Nanobody variants against an Actinomycetes carrier domain-containing protein

Target, a carrier domain-containing protein from Actinomycetes (possibly one domain of it): MSAESTTREQIASVTAEYLATELKISADGISGADALRDLPGADSMKLLRVVSKLERQWDVEFEDEAIFAVKTVDELVALVEKSVGGDLAKS

Starting nanobody, numbered sequentially along the chain: EVQLVESGGGLVKPGGSLRLSCAASGFTFSDYISFWFRQAPGKEREFVSAITPVGSAFYADSVKGRFTISRDNAKNSLYLQMNSLRAEDTAVYYCVTDVEERSIDTNYWGQGTLVTVSS

The predicted pose of the binder on its target:
Amino acid sequence: MSAESTTREQIASVTAEYLATELKISADGISGADALRDLPGADSMKLLRVVSKLERQWDVEFEDEAIFAVKTVDELVALVEKSVGGDLAKS
Amino acid sequence: EVQLVESGGGLVKPGGSLRLSCAASGFTFSDYISFWFRQAPGKEREFVSAITPVGSAFYADSVKGRFTISRDNAKNSLYLQMNSLRAEDTAVYYCVTDVEERSIDTNYWGQGTLVTVSS
């Protein structure tokens, strides 16, 4: 197991938990391939609440176009991972 | 006491511009995601824009490129610059701040400010 795998797995786990809490569904029922807009109860307000929590958790700032280009749970996780890595590369 | 007070609404011709303001008091505004919502006569409320505590701004597809959300944390104020207004933008606009707690999900809404876009 590589260290980058563990970090991505942590981001994926936190993302699934935030989605599950916000949408009132089981985290176990969320797959990386799931379309965010197709998750039960999803709407723009709830999804943006999750985005805001991810920004605070990882101390990152997302761009509107980057967030709205994300379609799946895995893509959201990948965006978070990129943003965290990008901040470190600039220091 | 939590208060949100919107201002800046009015009557404007199609293609015109308005700037809405929202002054907040009674809580730390910058700790929460804030929204502009709107409700046209006879319709359900509709998401317009959001700004997160870190400053990321998000927009509904129907307003992208025309509206700009901003926030002044020192003044505890939220703004919406609305350009290229259309008749479909006619609505009461609400400033909304969502208090994020695991056991309580509460929203604070202002009184609303009416925007009418008409020839």

Every structure and binding outcome described here is a computational prediction, not a measurement.

1. Binder Ile33, in CDR1, rests against Leu48 and Ser52 on a target helix. What does Ile33His do? Result: It is expected to reduce affinity greatly, and no reliable binding mode emerges. A polar ring is probably a poor substitute for an aliphatic side chain beside the target's leucine. The starting nanobody remains the parent sequence, on which mutations are made until a design outperforms it.

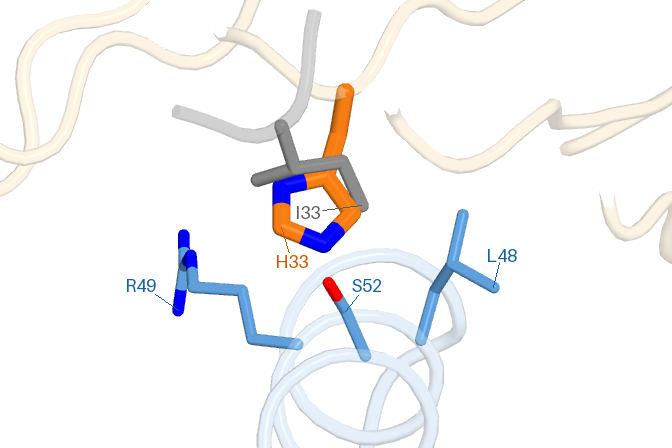
Ile33His with target Leu48, Arg49 and Ser52, showing the old side chain in gray, the new one in orange and target residues in blue. Each close-up shows one of several predicted models, with close polar atoms joined by dashes; the description keeps to bonds found in a majority of the models.

2. In CDR2, binder Thr52 lies against target Ser52 and Glu55 and hydrogen bonds to the glutamate. How does Thr52Arg fare? Result: The calculation strongly disfavors it and cannot place the nanobody with confidence. Although arginine could in principle pair with the glutamate, it may be too long for the space threonine occupies.

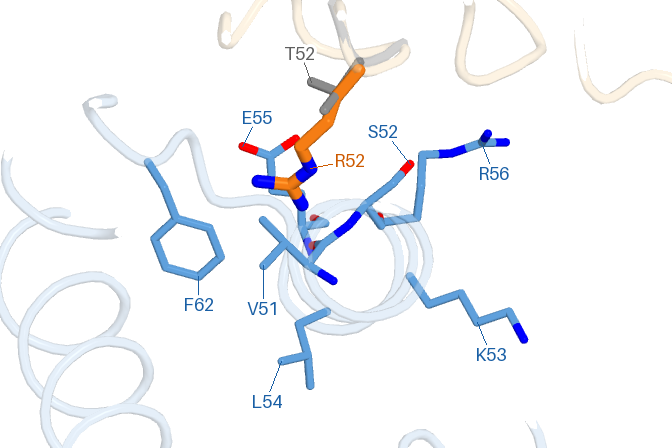
Thr52Arg laid onto the parent's pose, with target residues including Ser52, Glu55 and Arg56.

3. Binder Phe58, also in CDR2, covers a largely hydrophobic patch formed by target Leu48, Val51, Asp64, Ile67 and Phe68. What follows from Phe58Trp? Result: This design comes out far behind in the prediction, with an uncertain binding geometry. Tryptophan is still aromatic, so the difficulty may lie in matching the patch's shape.

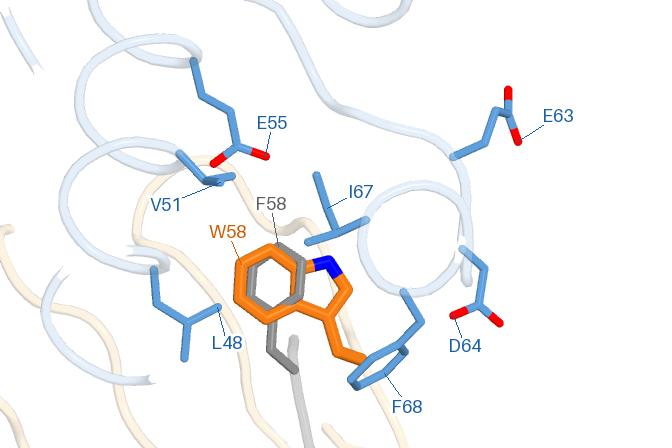
Phe58Trp among target residues including Leu48, Val51, Ile67 and Phe68.

4. Binder Asp105, in CDR3, only grazes target Arg49. What is the effect of Asp105Thr? Result: The mutation is expected to enhance affinity, and it joins the parent sequence. The threonine makes no lasting target contact, and binder Asn107 loses its hydrogen bond to target Arg49, so the contacts do not explain the gain.

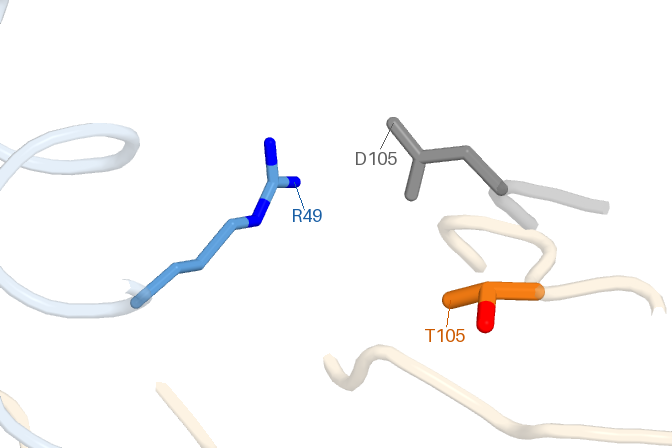
Asp105Thr shown with target Arg49.

5. In CDR2, binder Pro53 leans on target Arg56, while binder Ser56 hydrogen bonds to target Glu55 and the backbone of target Phe62. How does Pro53Met/Ser56Asp compare with the parent sequence? Result: It underperforms in silico. Met53 still meets the arginine and adds a backbone hydrogen bond to target Ser52. Asp56 keeps the bond to Phe62 but sits against target Glu55 and Glu61. Elsewhere, the backbone of binder Tyr59 gains a hydrogen bond to target Asp64, and binder Phe47 loses contact with target Ser44. Repulsion among the acidic side chains plausibly outweighs the added bonds, though neither mutation is tested alone.

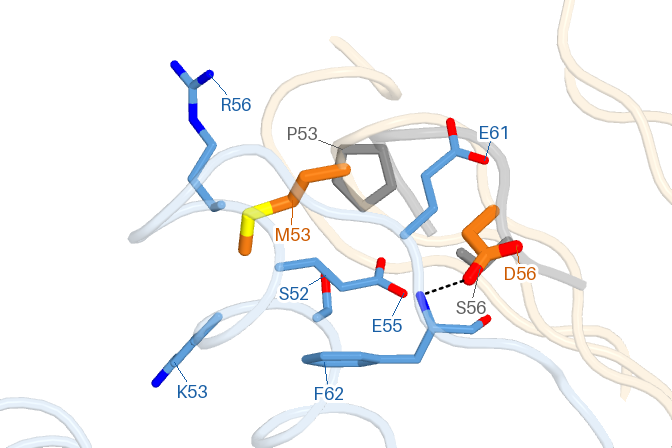
Pro53Met/Ser56Asp with target residues including Ser52, Glu55, Arg56, Glu61 and Phe62.

6. Binder Val54, in CDR2, touches target Glu55 and Glu61. What happens with Val54Tyr? Result: The design is disfavored by the calculation. Tyrosine keeps those contacts, reaches target Arg56 and Asp59, and hydrogen bonds to the aspartate. The contacts offer no clear reason for the decline, a reminder that touching more of the target need not improve a design.

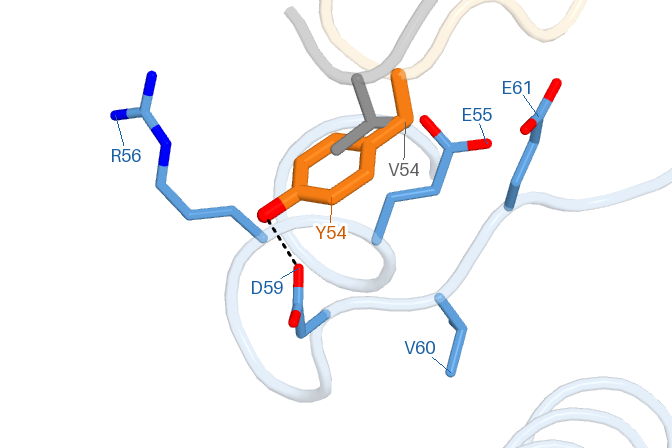
Val54Tyr beside target Glu55, Arg56, Asp59, Val60 and Glu61.

7. Thr52His puts a ring in place of the binder threonine that contacts target Ser52 and hydrogen bonds to target Glu55. Where does this design stand? Result: It comes out far behind in the prediction, and no dependable complex is found. Histidine can also form hydrogen bonds, but its bulk and geometry probably do not suit such a close approach to the helix.

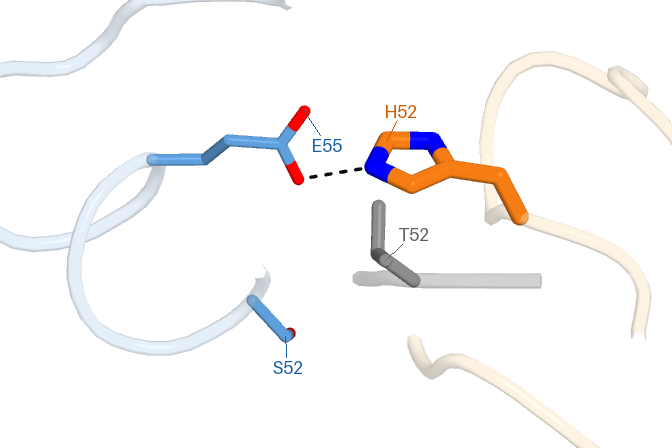
Thr52His next to target Ser52 and Glu55.

8. Binder Phe58 sits on target Leu48, Val51, Asp64, Ile67 and Phe68, whereas binder Asn107, in CDR3, now just brushes target Met45 and Arg49. What does Phe58Met/Asn107Tyr do? Result: The pair is expected to reduce affinity sharply, leaving the nanobody's placement unresolved. Trading a rigid ring for a flexible chain on the hydrophobic patch is a plausible cause, but the new tyrosine may also contribute.

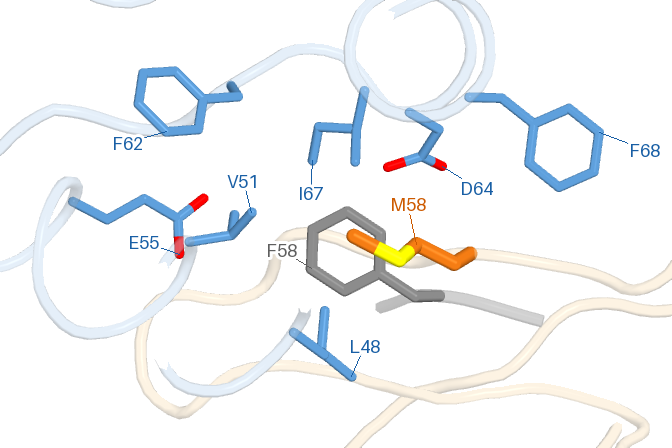
Phe58Met with target residues including Leu48, Val51, Ile67 and Phe68.

9. Binder Ala50, in CDR2, has marginal contact with target Leu48, and binder Ser56 hydrogen bonds to target Glu55 and the Phe62 backbone. How does Ala50Asp/Ser56Trp fare? Result: It underperforms severely in silico and yields no trustworthy pose. A charge beside the leucine could be costly, as could a large ring at the serine's polar site; this design cannot separate the two.

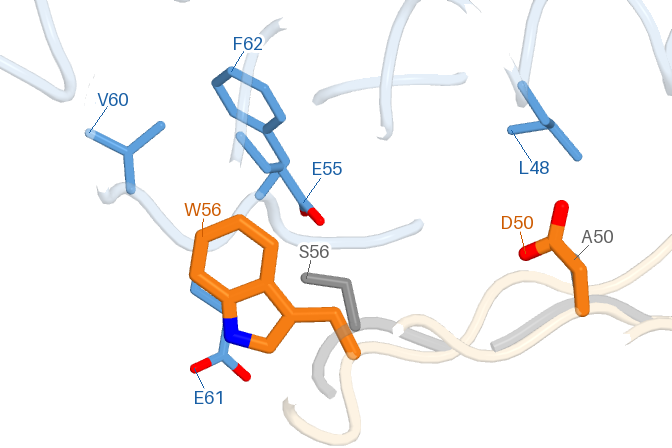
Ala50Asp/Ser56Trp laid onto the parent's pose, with target Leu48, Glu55, Val60, Glu61 and Phe62.

10. Binder Phe35, in CDR1, presses against target Met45, while binder Thr52 engages target Ser52 and Glu55. What is the outcome of Phe35Leu/Thr52Tyr? Result: The calculation heavily disfavors the design and settles on no clear arrangement. Crowding at binder position 52 would agree with the arginine and histidine designs, although reduced cover of the methionine may matter too.

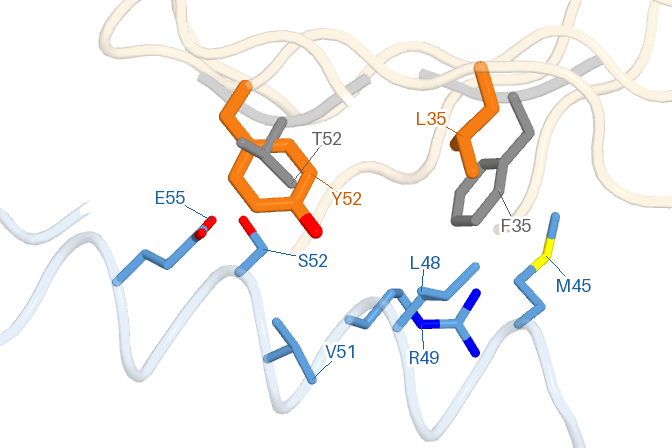
Phe35Leu/Thr52Tyr with target residues including Met45, Leu48, Ser52 and Glu55.

11. Binder Ala57, in CDR2, lightly touches target Asp64, and binder Ser103, in CDR3, has no consistent target contact. What follows from Ala57Thr/Ser103Gly? Result: This design comes out ahead in the prediction, and both mutations enter the parent sequence. Thr57 still only skims the aspartate and Gly103 has no regular partner, but the backbone of binder Tyr59 gains a hydrogen bond to target Asp64. A subtle change in loop conformation may be responsible, and neither mutation can be credited alone.

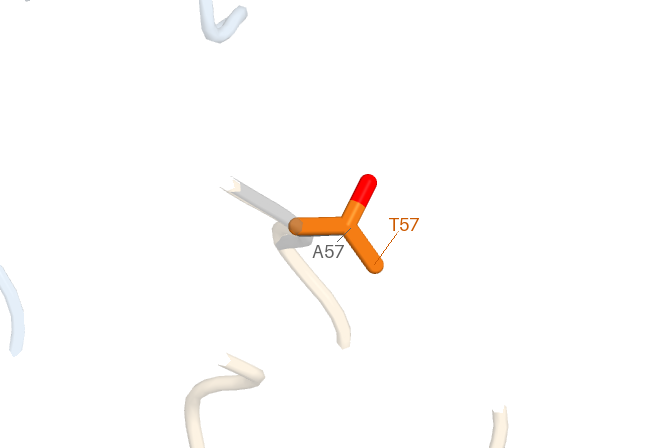
Ala57Thr, with no target residue close enough to be drawn.

12. Binder Ile33 now contacts target Leu48, Arg49 and Ser52. How does Ile33Pro compare? Result: Proline is expected to reduce affinity by a wide margin, and the modelled complex is unreliable. Though nonpolar, proline has less reach than isoleucine and constrains the backbone, which may disturb the fit of CDR1 against the helix.

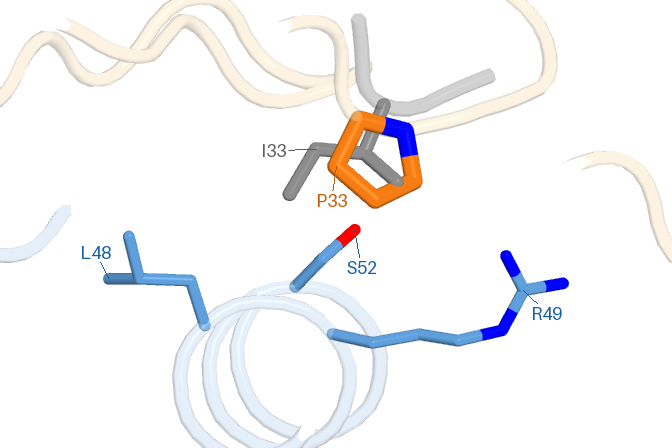
Ile33Pro beside target Leu48, Arg49 and Ser52.

13. In the current parent sequence, Phe58 lies on target Leu48, Asp64, Ile67 and Phe68, and Val96 of CDR3 scarcely reaches target Met45. What happens with Phe58Leu/Val96Ser? Result: The design falls far behind in the prediction, without a well-defined binding mode. Together with the tryptophan and methionine designs, this suggests that the patch needs phenylalanine's shape as well as its hydrophobicity, though an effect of Val96Ser cannot be excluded.

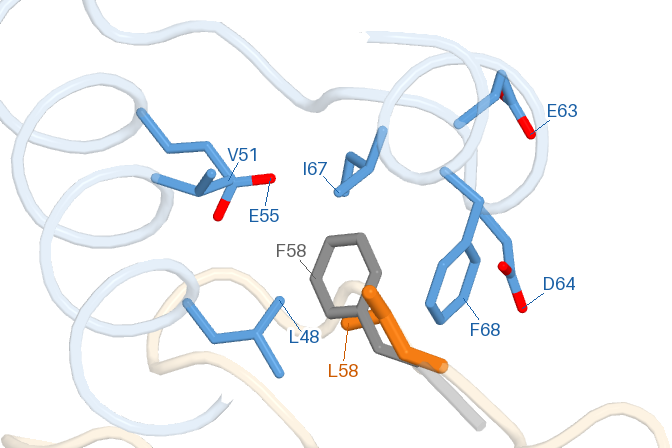
Phe58Leu among target residues including Leu48, Asp64, Ile67 and Phe68.

14. Binder Asp98, in CDR3, lies against target Arg49 and forms a salt bridge with it. What does Asp98Ser do? Result: It is favored by the calculation and is carried into the parent sequence. Serine stays against the arginine and hydrogen bonds to it. Binder Thr105 now contacts the same arginine, and binder Asn107 regains its hydrogen bond there. The smaller side chain may let CDR3 gather around target Arg49, more than repaying the lost salt bridge.

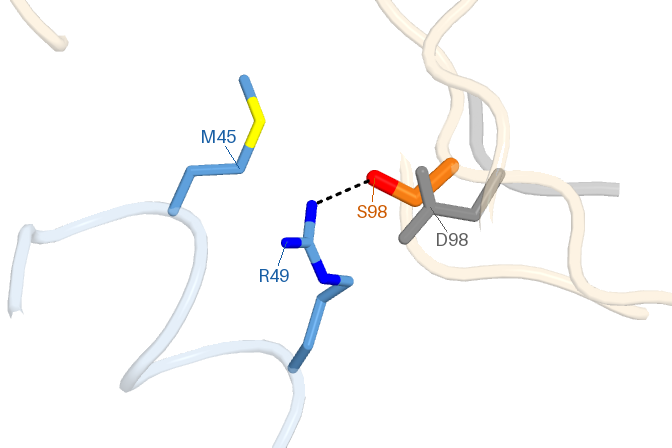
Asp98Ser with target Met45 and Arg49.

15. Binder Ser56 links target Glu55 and the backbone of target Phe62 through hydrogen bonds. How does Ser56His fare? Result: The mutation is strongly disfavored by the calculation, which finds no convincing way to seat the nanobody. An imidazole ring probably cannot reproduce those bonds in the space used by a small hydroxyl group.

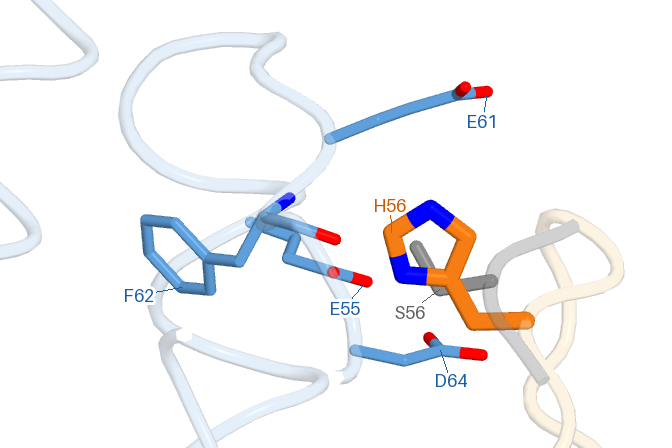
Ser56His near target Glu55, Glu61, Phe62 and Asp64.

16. Binder Phe29, in CDR1, makes no sustained contact with the target. What is the effect of Phe29Leu? Result: The design comes out about level in the prediction, and the parent sequence keeps Phe29. Leucine likewise has no stable target partner, which probably explains why the exchange matters so little.

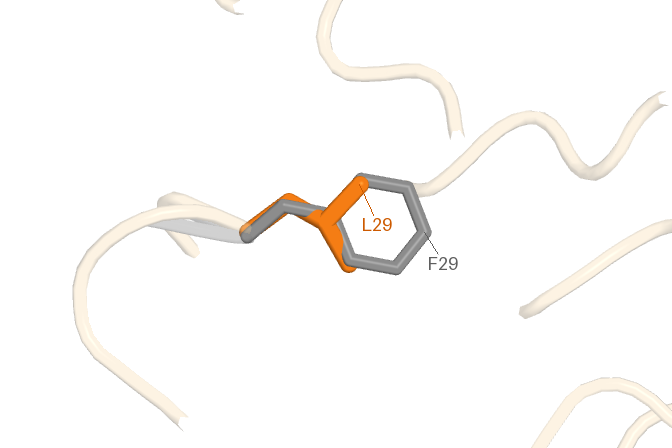
Phe29Leu, with no target residue near enough to be shown.

17. Binder Thr52 still sits against target Ser52 and Glu55, hydrogen bonding to the latter. Where does Thr52Leu stand? Result: It underperforms in silico. Leucine touches target Val51 and Ser52 but gives up Glu55, while binder Ile33 loses target Ser52 and binder Phe58 loses target Val51. The missing hydroxyl and the added bulk probably both count, consistent with the greater setbacks from larger side chains here.

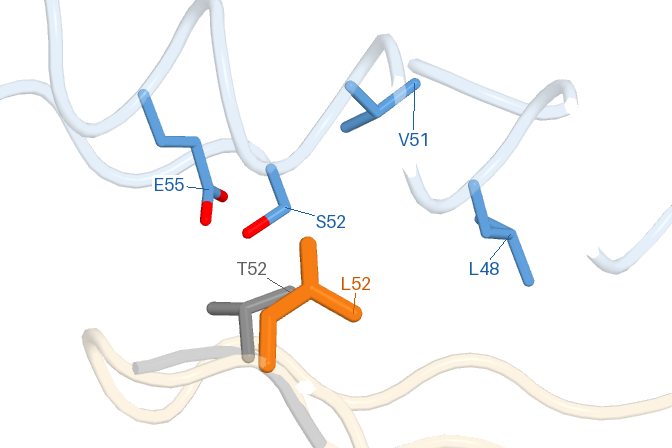
Thr52Leu with target Leu48, Val51, Ser52 and Glu55.

18. Ser56Arg replaces the binder serine that hydrogen bonds to target Glu55 and the Phe62 backbone, bringing a positive charge to an acidic region. What follows? Result: It is expected to reduce affinity greatly, and no credible complex is predicted. Since aspartate, tryptophan and histidine also appear here in disfavored designs, small size and hydrogen bond geometry seem to matter more than complementary charge.

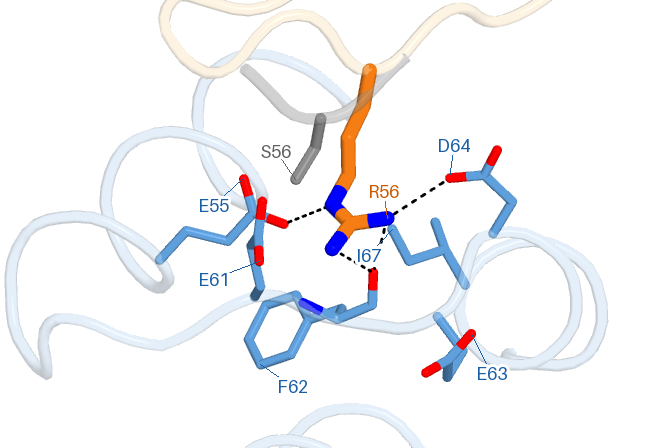
Ser56Arg with target residues including Glu55, Glu61, Phe62 and Asp64.

The best overall is design 14, which carries Ala57Thr/Asp98Ser/Ser103Gly/Asp105Thr. It comes out far ahead of the starting nanobody in the prediction, and its interface is modelled with confidence.

Final sequence: EVQLVESGGGLVKPGGSLRLSCAASGFTFSDYISFWFRQAPGKEREFVSAITPVGSTFYADSVKGRFTISRDNAKNSLYLQMNSLRAEDTAVYYCVTSVEERGITTNYWGQGTLVTVSS

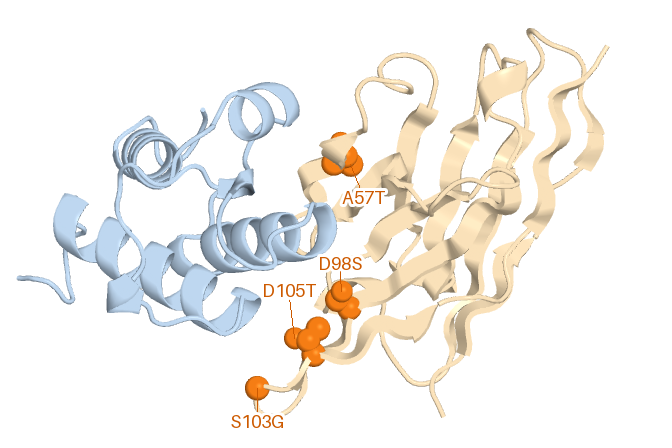
The whole final complex, with the target in pale blue, the binder in pale orange and side chains that differ from the start as orange spheres.

Against this target, the predictions favor a closely fitted hydrophobic core. Binder Phe58 covers the patch around target Leu48, Val51, Ile67 and Phe68, and binder Ile33 lies along target Leu48, Arg49 and Ser52; every design that replaces either is strongly disfavored. Binder Phe35, Phe37, Phe47 and Trp109 provide further aromatic cover around target Met45 and Leu48.

For the polar contacts, the calculations prefer small hydroxyl side chains: binder Thr52 and Ser56 for target Glu55, with the serine also bonding to the target's Phe62 backbone, and binder Ser98, supported by Thr105 and Asn107, for target Arg49. Salt bridges from binder Lys64 to target Asp64 and from binder Glu100 to target Lys53 appear in the final model, although no mutation tests them.

The predictions argue against larger side chains at binder positions 52 and 56, even with a complementary charge, against tyrosine at position 54, and probably against a negative charge beside target Glu55 and Glu61. They favor keeping the core and the CDR2 hydrogen bonds intact while placing small, neutral, polar residues around target Arg49.